Mutating a minibinder against a MarR-type helix-turn-helix protein

The target is an Actinomycetes protein containing a MarR-type helix-turn-helix domain, and the sequence used may cover only one domain. The binder is an 88-residue helical miniprotein.

Target sequence: MAPLPLALLLLRASRWFDRQLLDRLQERGWPALSPAQSLVFAHLDAQGVPPAELARRLGQTRQATADLVRGLVRHDLLAIGANPRRRGGRLVLLTERGQALVADAGRLLAELESAFGDERVTALRALLEPLGERPEVGGDRSTTTSR

Starting binder: MSIFEKIDSGYGYWANQLLMRSLEKLIEFYEEEGGEFTEDVEENVDFLARAIVKYAKRSGILKIEDEESFEEAVEEVKRQIREFLRSR

Folding the sequences together gives this model.
């Protein structure tokens, strides 16, 4: 029997961590968040994000993004503010409650990793980090050794 | 430990992403301003530094007990952000 391809194993592991994180947040009294709602928090910034830009970051339509944001506003995790750089524009912002949720998520993720095993996490990071980013940043100075 | 090492190692999942995107926006603005510390750039540096210190306090990475200690941390983070921008 062939093992799972690495890409599928990594996807399954990522979904496991996400499920564990959301469950633990709910156990601490936070609202039950859908996976799509939780992904919004990975795409915010402190200055505020226009809804159209947030939709692009999520890979979602503007309507789907608006629905996700509206749900999070109802939970008082997000707010909509005016965009000072564009008349009539809007920014999606974390509320104080949203900031507290983000901090709790960080602590709970650290606890999950510790429970999984600090040595395992260290080893996995060392193996995975070279895959994570930037073909361009590290190696793209010169393609021509020449002739 | 630099603030960027703290962001990478000590913040959780979502806080790390939020702060890194905020830094990317600041870099873009700095470049739009000609790579100079204009009054507008300094305002954005101050804003980001305060966001970083606020998250560090809430996450327990920094023990901050009063406003003076908070402002001292903000000034140190501003210094590190400026150093980072200059090195780019």
């Amino acid at each position: 029997m062939a093992p799972l391809p690495l890409a599928l194993l990594l996807l399954r592991a990522s979904r496991w961590f996400d499920r564990q994180l959301l469950d633990r947040l709910q156990e601490r009294g936070w609202p039950a968040l859908s996976p799509a709602q939780s992904l919004v928090f990975a795409h915010l910034d402190a200055q505020g994000v226009p809804p159209a830009e947030l939709a692009r970051r999520l890979g979602q339509t503007r309507q789907a993004t608006a629905d996700l944001v509206r749900g999070l506003v109802r939970h008082d995790l997000l707010a909509i503010g005016a965009n000072p750089r564009r008349r009539g524009g809007r920014l999606v912002l974390l509320t104080e409650r949203g900031q507290a949720l983000v901090a709790d998520a960080g602590r709970l993720l650290a606890e999950l990793e510790s429970a999984f095993g600090d040595e395992r996490v260290t080893a996995l990071r060392a193996l995975l980090e070279p895959l994570g980013e930037r073909p361009e940043v590290g190696g793209d100075r010169s393609t021509t050794t020449s002739r | 430990m630099s603030i960027f090492e703290k962001i990478d190692s000590g913040y959780g999942y979502w806080a790390n992403q939020l702060l890194m995107r905020s830094l990317e926006k600041l870099i873009e603005f700095y470049e739009e301003e000609g790579g100079e510390f204009t009054e507008d750039v300094e305002e954005n540096v101050d804003f980001l530094a305060r966001a970083i210190v606020k998250y560090a306090k809430r996450s327990g990475i920094l023990k901050i007990e009063d406003e003076e200690s908070f402002e001292e941390a903000v000034e140190e983070v501003k210094r590190q952000i400026r150093e980072f921008l200059r090195s780019r």

The site on the target combines a largely hydrophobic surface, including L21, F41, A42, L101 and V102, with a loop running from L44 to G48. Charged residues such as R57, E96 and R107 lie around it. The binder meets this site mainly with its second and third helices.

Every structure and binding effect here is computed, and none is measured. Each candidate is compared with the parent, the best design up to that point, and all mutations are in the binder.

Candidate 1. Basically, Y13->A pushes predicted binding downward. In the parent, this loop tyrosine lies against the target's L21 and L109, and with alanine no reliable pose emerges. A methyl group probably cannot cover these leucines as an aromatic ring does. The parent stays.

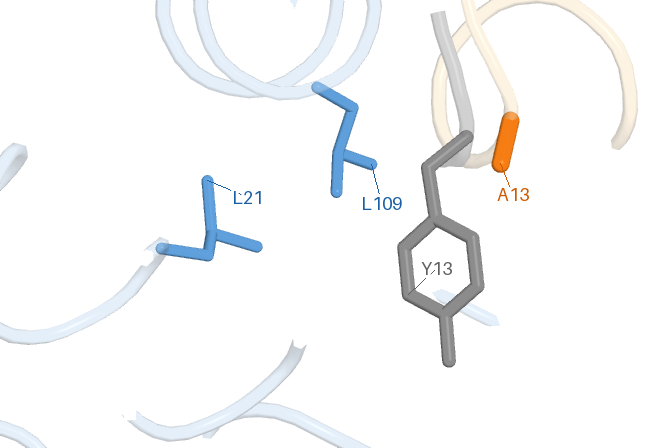
Y13->A beside target L21 and L109, with the old side chain gray, the new one orange and target residues blue. Throughout, dashed lines are the polar contacts of just the one model drawn; only those that persist from model to model count as bonds in the text.

Candidate 2. Should A15->Y and R21->L be made, recognition of the target is predicted to deteriorate sharply. Binder A15 only grazes the target's V102. Binder R21 hydrogen-bonds to the target's H43 and A42 backbone, and rests against R57 despite their like charges. Leucine cannot make those side-chain bonds, and tyrosine may crowd position 15. Either could explain why the complex becomes uncertain, and neither is kept.

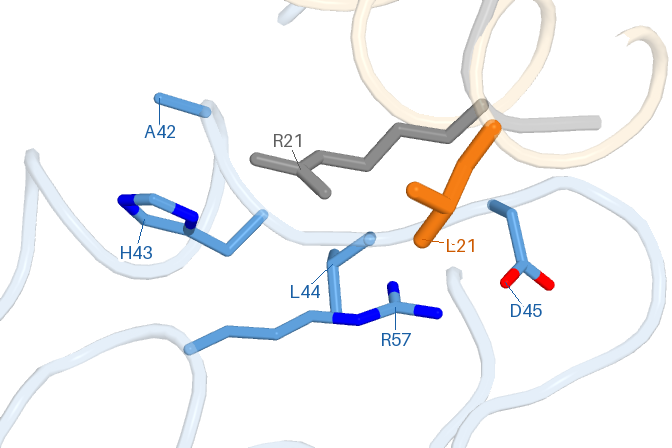
R21->L laid onto the parent's pose, near target A42, H43, D45 and R57.

Candidate 3. The binder is modified through Y11->N, and its predicted affinity rises. The tyrosine has no stable partner, whereas asparagine settles against the target's A110, suggesting that a smaller side chain fits this edge better. Elsewhere, binder F29 gains contact with target R85, and binder L18 loses contact with target L44. This candidate becomes the parent.

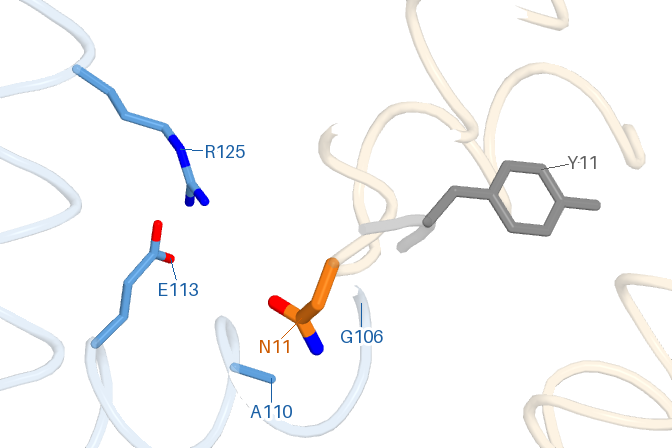
Y11->N with target G106, A110, E113 and R125.

Candidate 4. Under W14->H and Y55->W, the modelled interface becomes much weaker. Binder W14 fills a hydrophobic hollow lined by the target's L21, S38, F41, A42, L101, V102 and A105, while binder Y55 leans on target A103. The variant cannot be placed reliably. A smaller, more polar histidine seems a poor filler for the hollow, though the extra bulk at 55 may also matter. Both mutations are dropped.

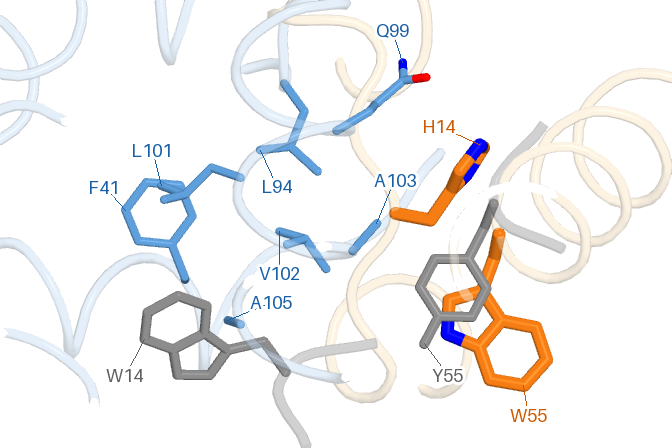
W14->H and Y55->W laid onto the parent's pose, among target F41, L101, V102, A103 and A105.

Candidate 5. Predicted binding verdict for F4->D with Q17->P: greatly worsened. Binder F4 has no lasting target contact and Q17 only brushes the target's A42, so lost contacts hardly explain why no clear pose remains. The fold may suffer instead: proline interrupts backbone hydrogen bonding in the second helix, and aspartate replaces a hydrophobic residue with a charge in the first. The parent is unchanged.

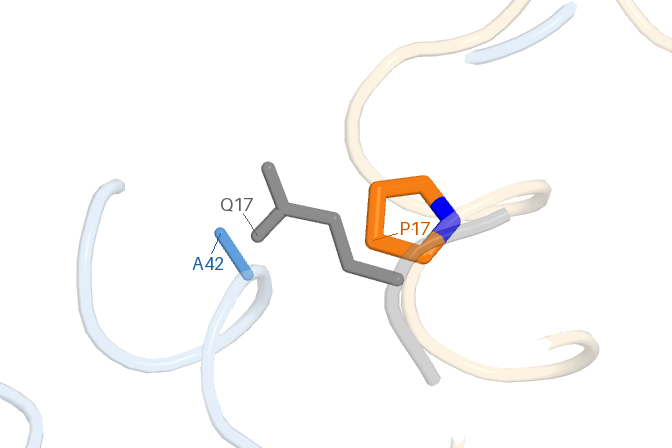
Q17->P next to target A42.

Candidate 6. Put simply, A15->H, Q17->L and F29->Y are expected to make the binder stick far less tightly. In the parent, positions 15 and 17 just reach the target's V102 and A42, respectively, and F29 rests on target R85. The variant has no dependable pose. As in candidate 2, a ring replaces the small residue at 15, so crowding is plausible but not isolated. The set is discarded.

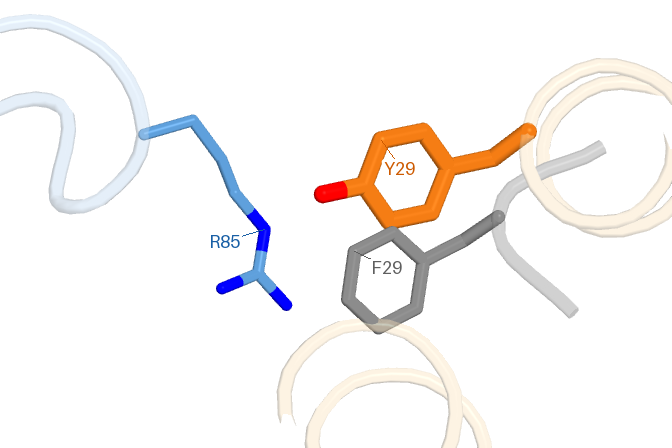
F29->Y beside target R85.

Candidate 7. Basically, S22->T, F29->Y and F47->A drive predicted binding steeply downward. Binder S22 hydrogen-bonds to the target's Q47 and A46 backbone, F47 covers target A46, and F29 meets target R85. Threonine keeps the hydroxyl but adds a branch, while alanine removes a ring that may support both the interface and the fold. The pose is unresolved, the cause cannot be assigned, and the parent stays.

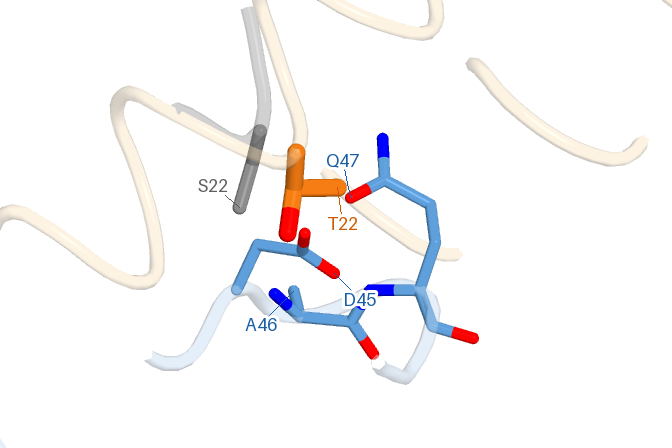
S22->T laid onto the parent's pose, by target D45, A46 and Q47.

Candidate 8. Should S22->Y and R58->K be made, computed recognition deteriorates severely. Binder R58 lies along the target's A100 and A103, forms a salt bridge with D104 and bonds through its own backbone to R107. Lysine preserves the charge, whereas tyrosine is far larger than the serine tucked against the target loop. Crowding at 22 seems the likelier reason that no firm pose is found, although the pair leaves this open. Neither carries forward.

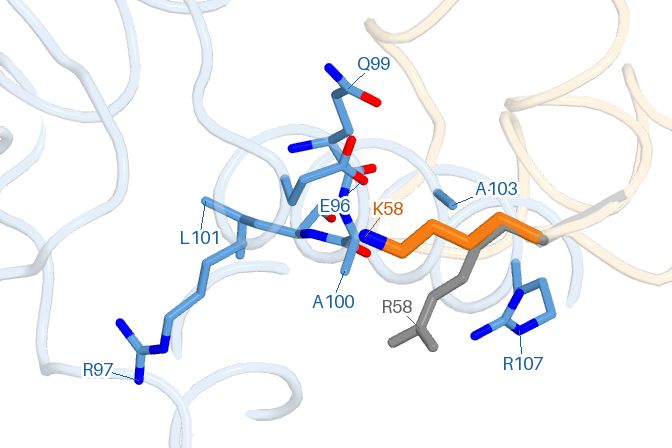
R58->K laid onto the parent's pose, near target E96, A100, A103 and R107.

Candidate 9. With G12->N and S22->D, the binder's predicted affinity falls a long way. Binder G12 sits lightly against the target's G106, and its loop may rely on glycine's flexibility. Aspartate at 22 cannot donate serine's side-chain hydrogen bond, and it brings negative charge near the target's D45. Either might account for the lack of a credible pose. Both are rejected.

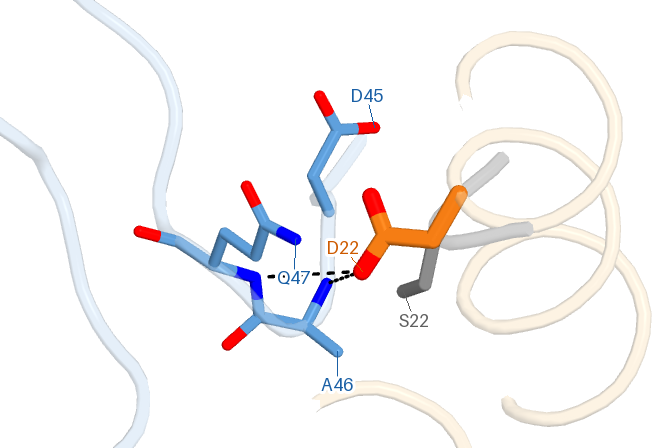
S22->D with target D45, A46 and Q47.

Candidate 10. Under W14->L and L48->V, the interface is predicted to become weaker. Leucine at 14 reaches only the target's A42 and V102, leaving much of the tryptophan's hollow uncovered. Position 48 merely trades a faint contact with target A46 for one with Q47. Binder Y55 gains target Q99, but Y13 loses target L21 and R21 loses its bond to target H43. Together with candidate 4, this suggests that position 14 needs size as well as hydrophobicity. The parent stays.

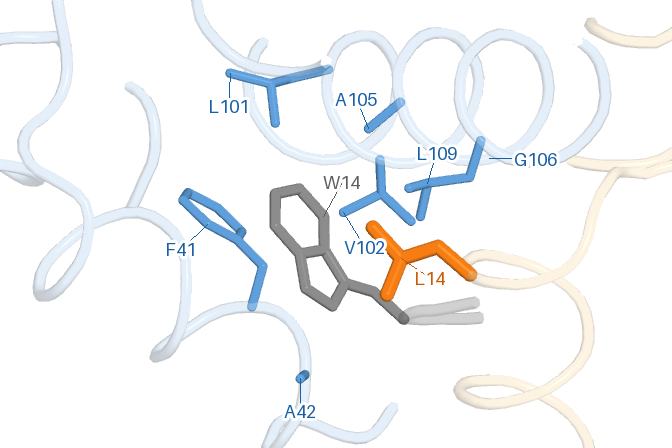
W14->L among target F41, A42, L101, V102 and A105.

Candidate 11. Computed binding verdict for S22->T, F29->L and R58->Y: worsened. Threonine keeps the bond to the target's A46 backbone but only packs against Q47, where serine makes hydrogen bonds. Leucine at 29 scarcely reaches target R85. Tyrosine at 58 retains contact with target A103 and the backbone bond to R107, but gives up the D104 salt bridge. New contacts from binder N44 and F47 to target Q47 apparently do not compensate, and the set is dropped. A pose does survive, so threonine alone probably does not explain candidate 7.

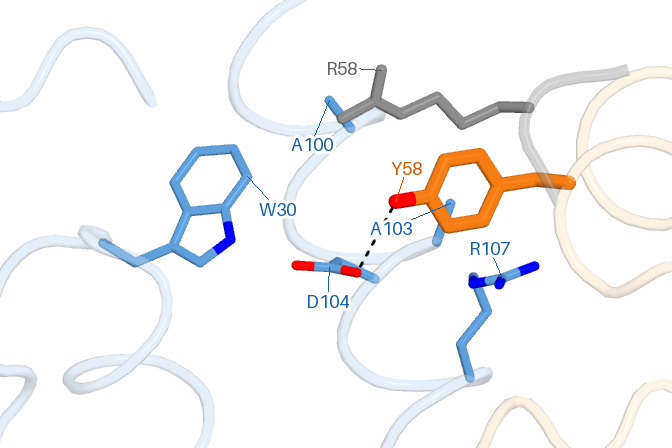
R58->Y near target A100, A103, D104 and R107.

Candidate 12. Put simply, A15->G, L18->I and F29->L make the binder stick more tightly in the prediction. Position 18 shifts from the target's D45, A46 and L94 to L44, D45 and V102, so the branched isoleucine now spans loop and helix. Glycine at 15 still only skims target V102. Leucine at 29 lets go of target R85, which pairs with binder D40. Binder R21 exchanges its bond to target H43 for one to the L44 backbone and packs against D45. No single mutation can take the credit, and all three enter the new parent.

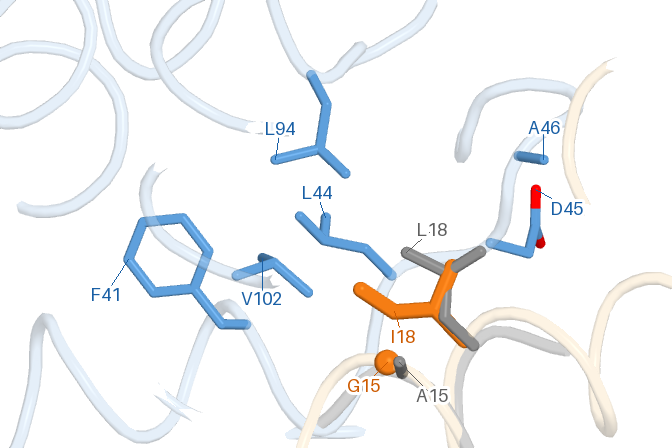
L18->I and A15->G with target F41, L44, D45, A46, L94 and V102.

Candidate 13. Basically, N11->Y, Q17->I and K25->R send modelled binding downward. Isoleucine touches the target's A42 as glutamine does. Arginine preserves lysine's salt bridge to target D45, its packing against Q47 and its bond to the G48 backbone. The clear loss is at 11, where tyrosine abandons target A110. This reverses candidate 3 and is a likely contributor. None of these mutations is kept.

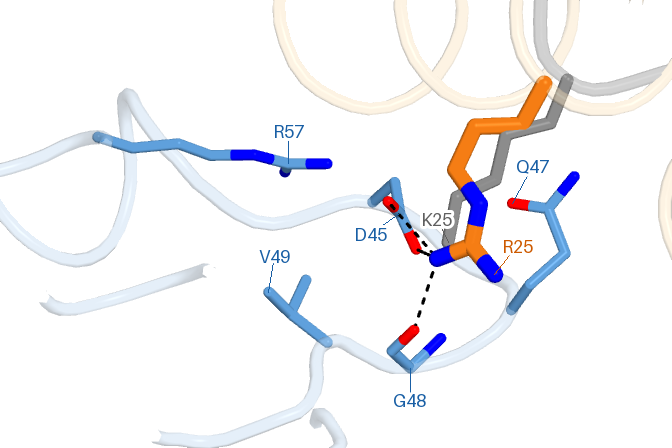
K25->R by target D45, Q47, G48 and R57.

Candidate 14. Should L26->M be made, recognition is expected to continue essentially unaltered. Both hydrophobic side chains only graze the target's Q47, so the position appears peripheral. Binder R21 switches back from target L44 and D45 to a hydrogen bond with H43, which suggests that it has comparable alternative arrangements. The parent keeps L26.

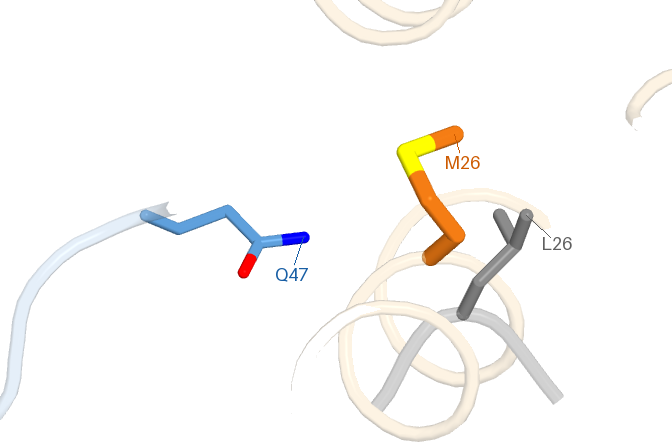
L26->M beside target Q47.

Candidate 15. The binder is modified through I18->Q and R58->N, and its computed affinity falls. Glutamine bonds to the target's F41 backbone and still touches L44, but leaves D45 and V102. Asparagine retains the backbone bond to target R107 but loses the salt bridge that R58 makes with target E96 in this parent. Binder S22 and K25 also lose part of their hold on target Q47 and G48. The new polar bond apparently cannot offset these losses, and the parent stays.

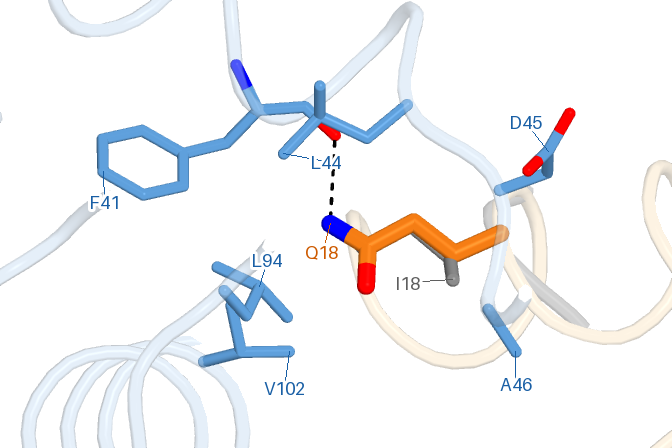
I18->Q among target F41, L44, D45 and V102.

Candidate 16. Under N11->S and I18->A, the predicted interface becomes far weaker. Serine keeps contact with the target's A110 and adds a hydrogen bond to E113, so suspicion falls mainly on alanine, which touches target D45 but no longer L44 or V102. Binder S22 and K25 lose the same loop contacts as in candidate 15. The repetition suggests that hydrophobic bulk at 18 helps seat the helix against the loop. Both mutations are discarded.

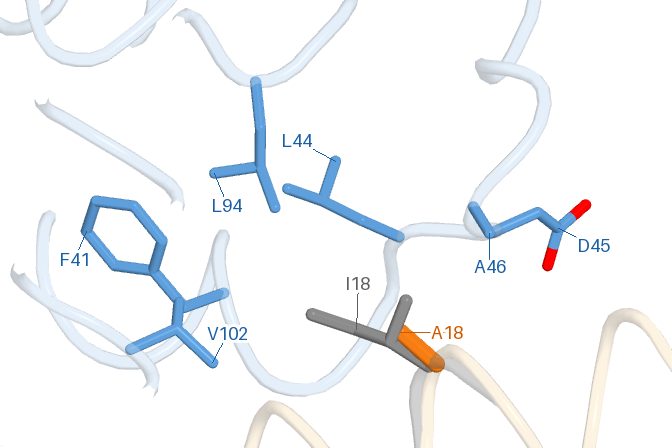
I18->A among target F41, L44, D45 and V102.

Candidate 17. Predicted binding verdict for L62->E with E75->S: improved. Position 62 is in a loop and 75 is in the fourth helix, and neither has a steady target contact before or after. The contacts therefore do not explain the gain, which may be an indirect effect on the binder's fold. Both mutations are kept.

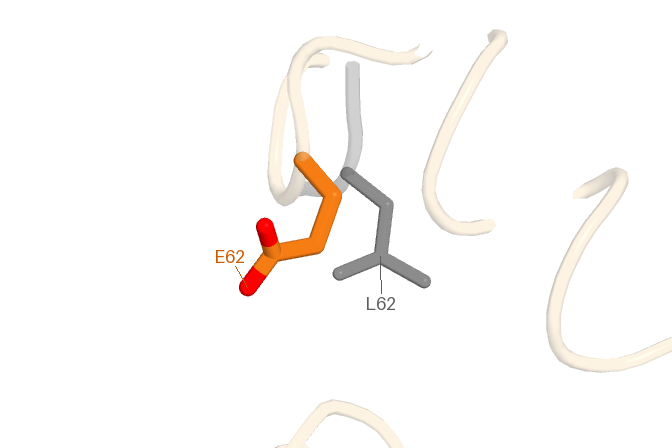
L62->E, with no target residue close enough to be drawn.

Candidate 17 is the best design overall. It carries Y11->N, A15->G, L18->I, F29->L, L62->E and E75->S, has a confidently modelled interface, and is predicted to bind far better than the starting binder.

Final binder: MSIFEKIDSGNGYWGNQILMRSLEKLIELYEEEGGEFTEDVEENVDFLARAIVKYAKRSGIEKIEDEESFEEAVSEVKRQIREFLRSR

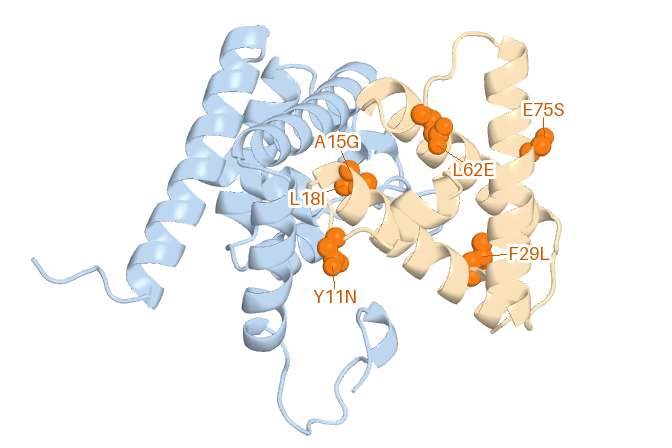
The final complex, with the target pale blue, the binder pale orange and side chains that differ from the start as orange spheres.

Against this target, the predictions favor a well-filled hydrophobic center. Binder W14 supplies a large aromatic for the hollow around target F41, A42, L101 and V102, and Y13 covers target L21 and L109. Position 18 suits a bulky aliphatic such as isoleucine, reaching target L44 and V102. Nearby, the favored designs have a compact polar residue at 11 and a very small one at 15.

Along the target loop, the predictions favor serine at 22 to bond with A46 and Q47, a positive side chain at 25 for D45, and arginine at 21 to reach the backbone of A42 and L44. Binder F47 packs against the same loop. At the edges of the final interface, binder K54 and R58 pair with target E96, Y55 covers target V102 and A103, and binder E32 pairs with target R85.

The predictions argue against shrinking 13, 14 or 18, adding rings at 15, bulk or negative charge at 22, proline within the second helix, and removing the arginines at 21 and 58. Apart from the result at 13, these cautions come from combined mutations and remain inferences.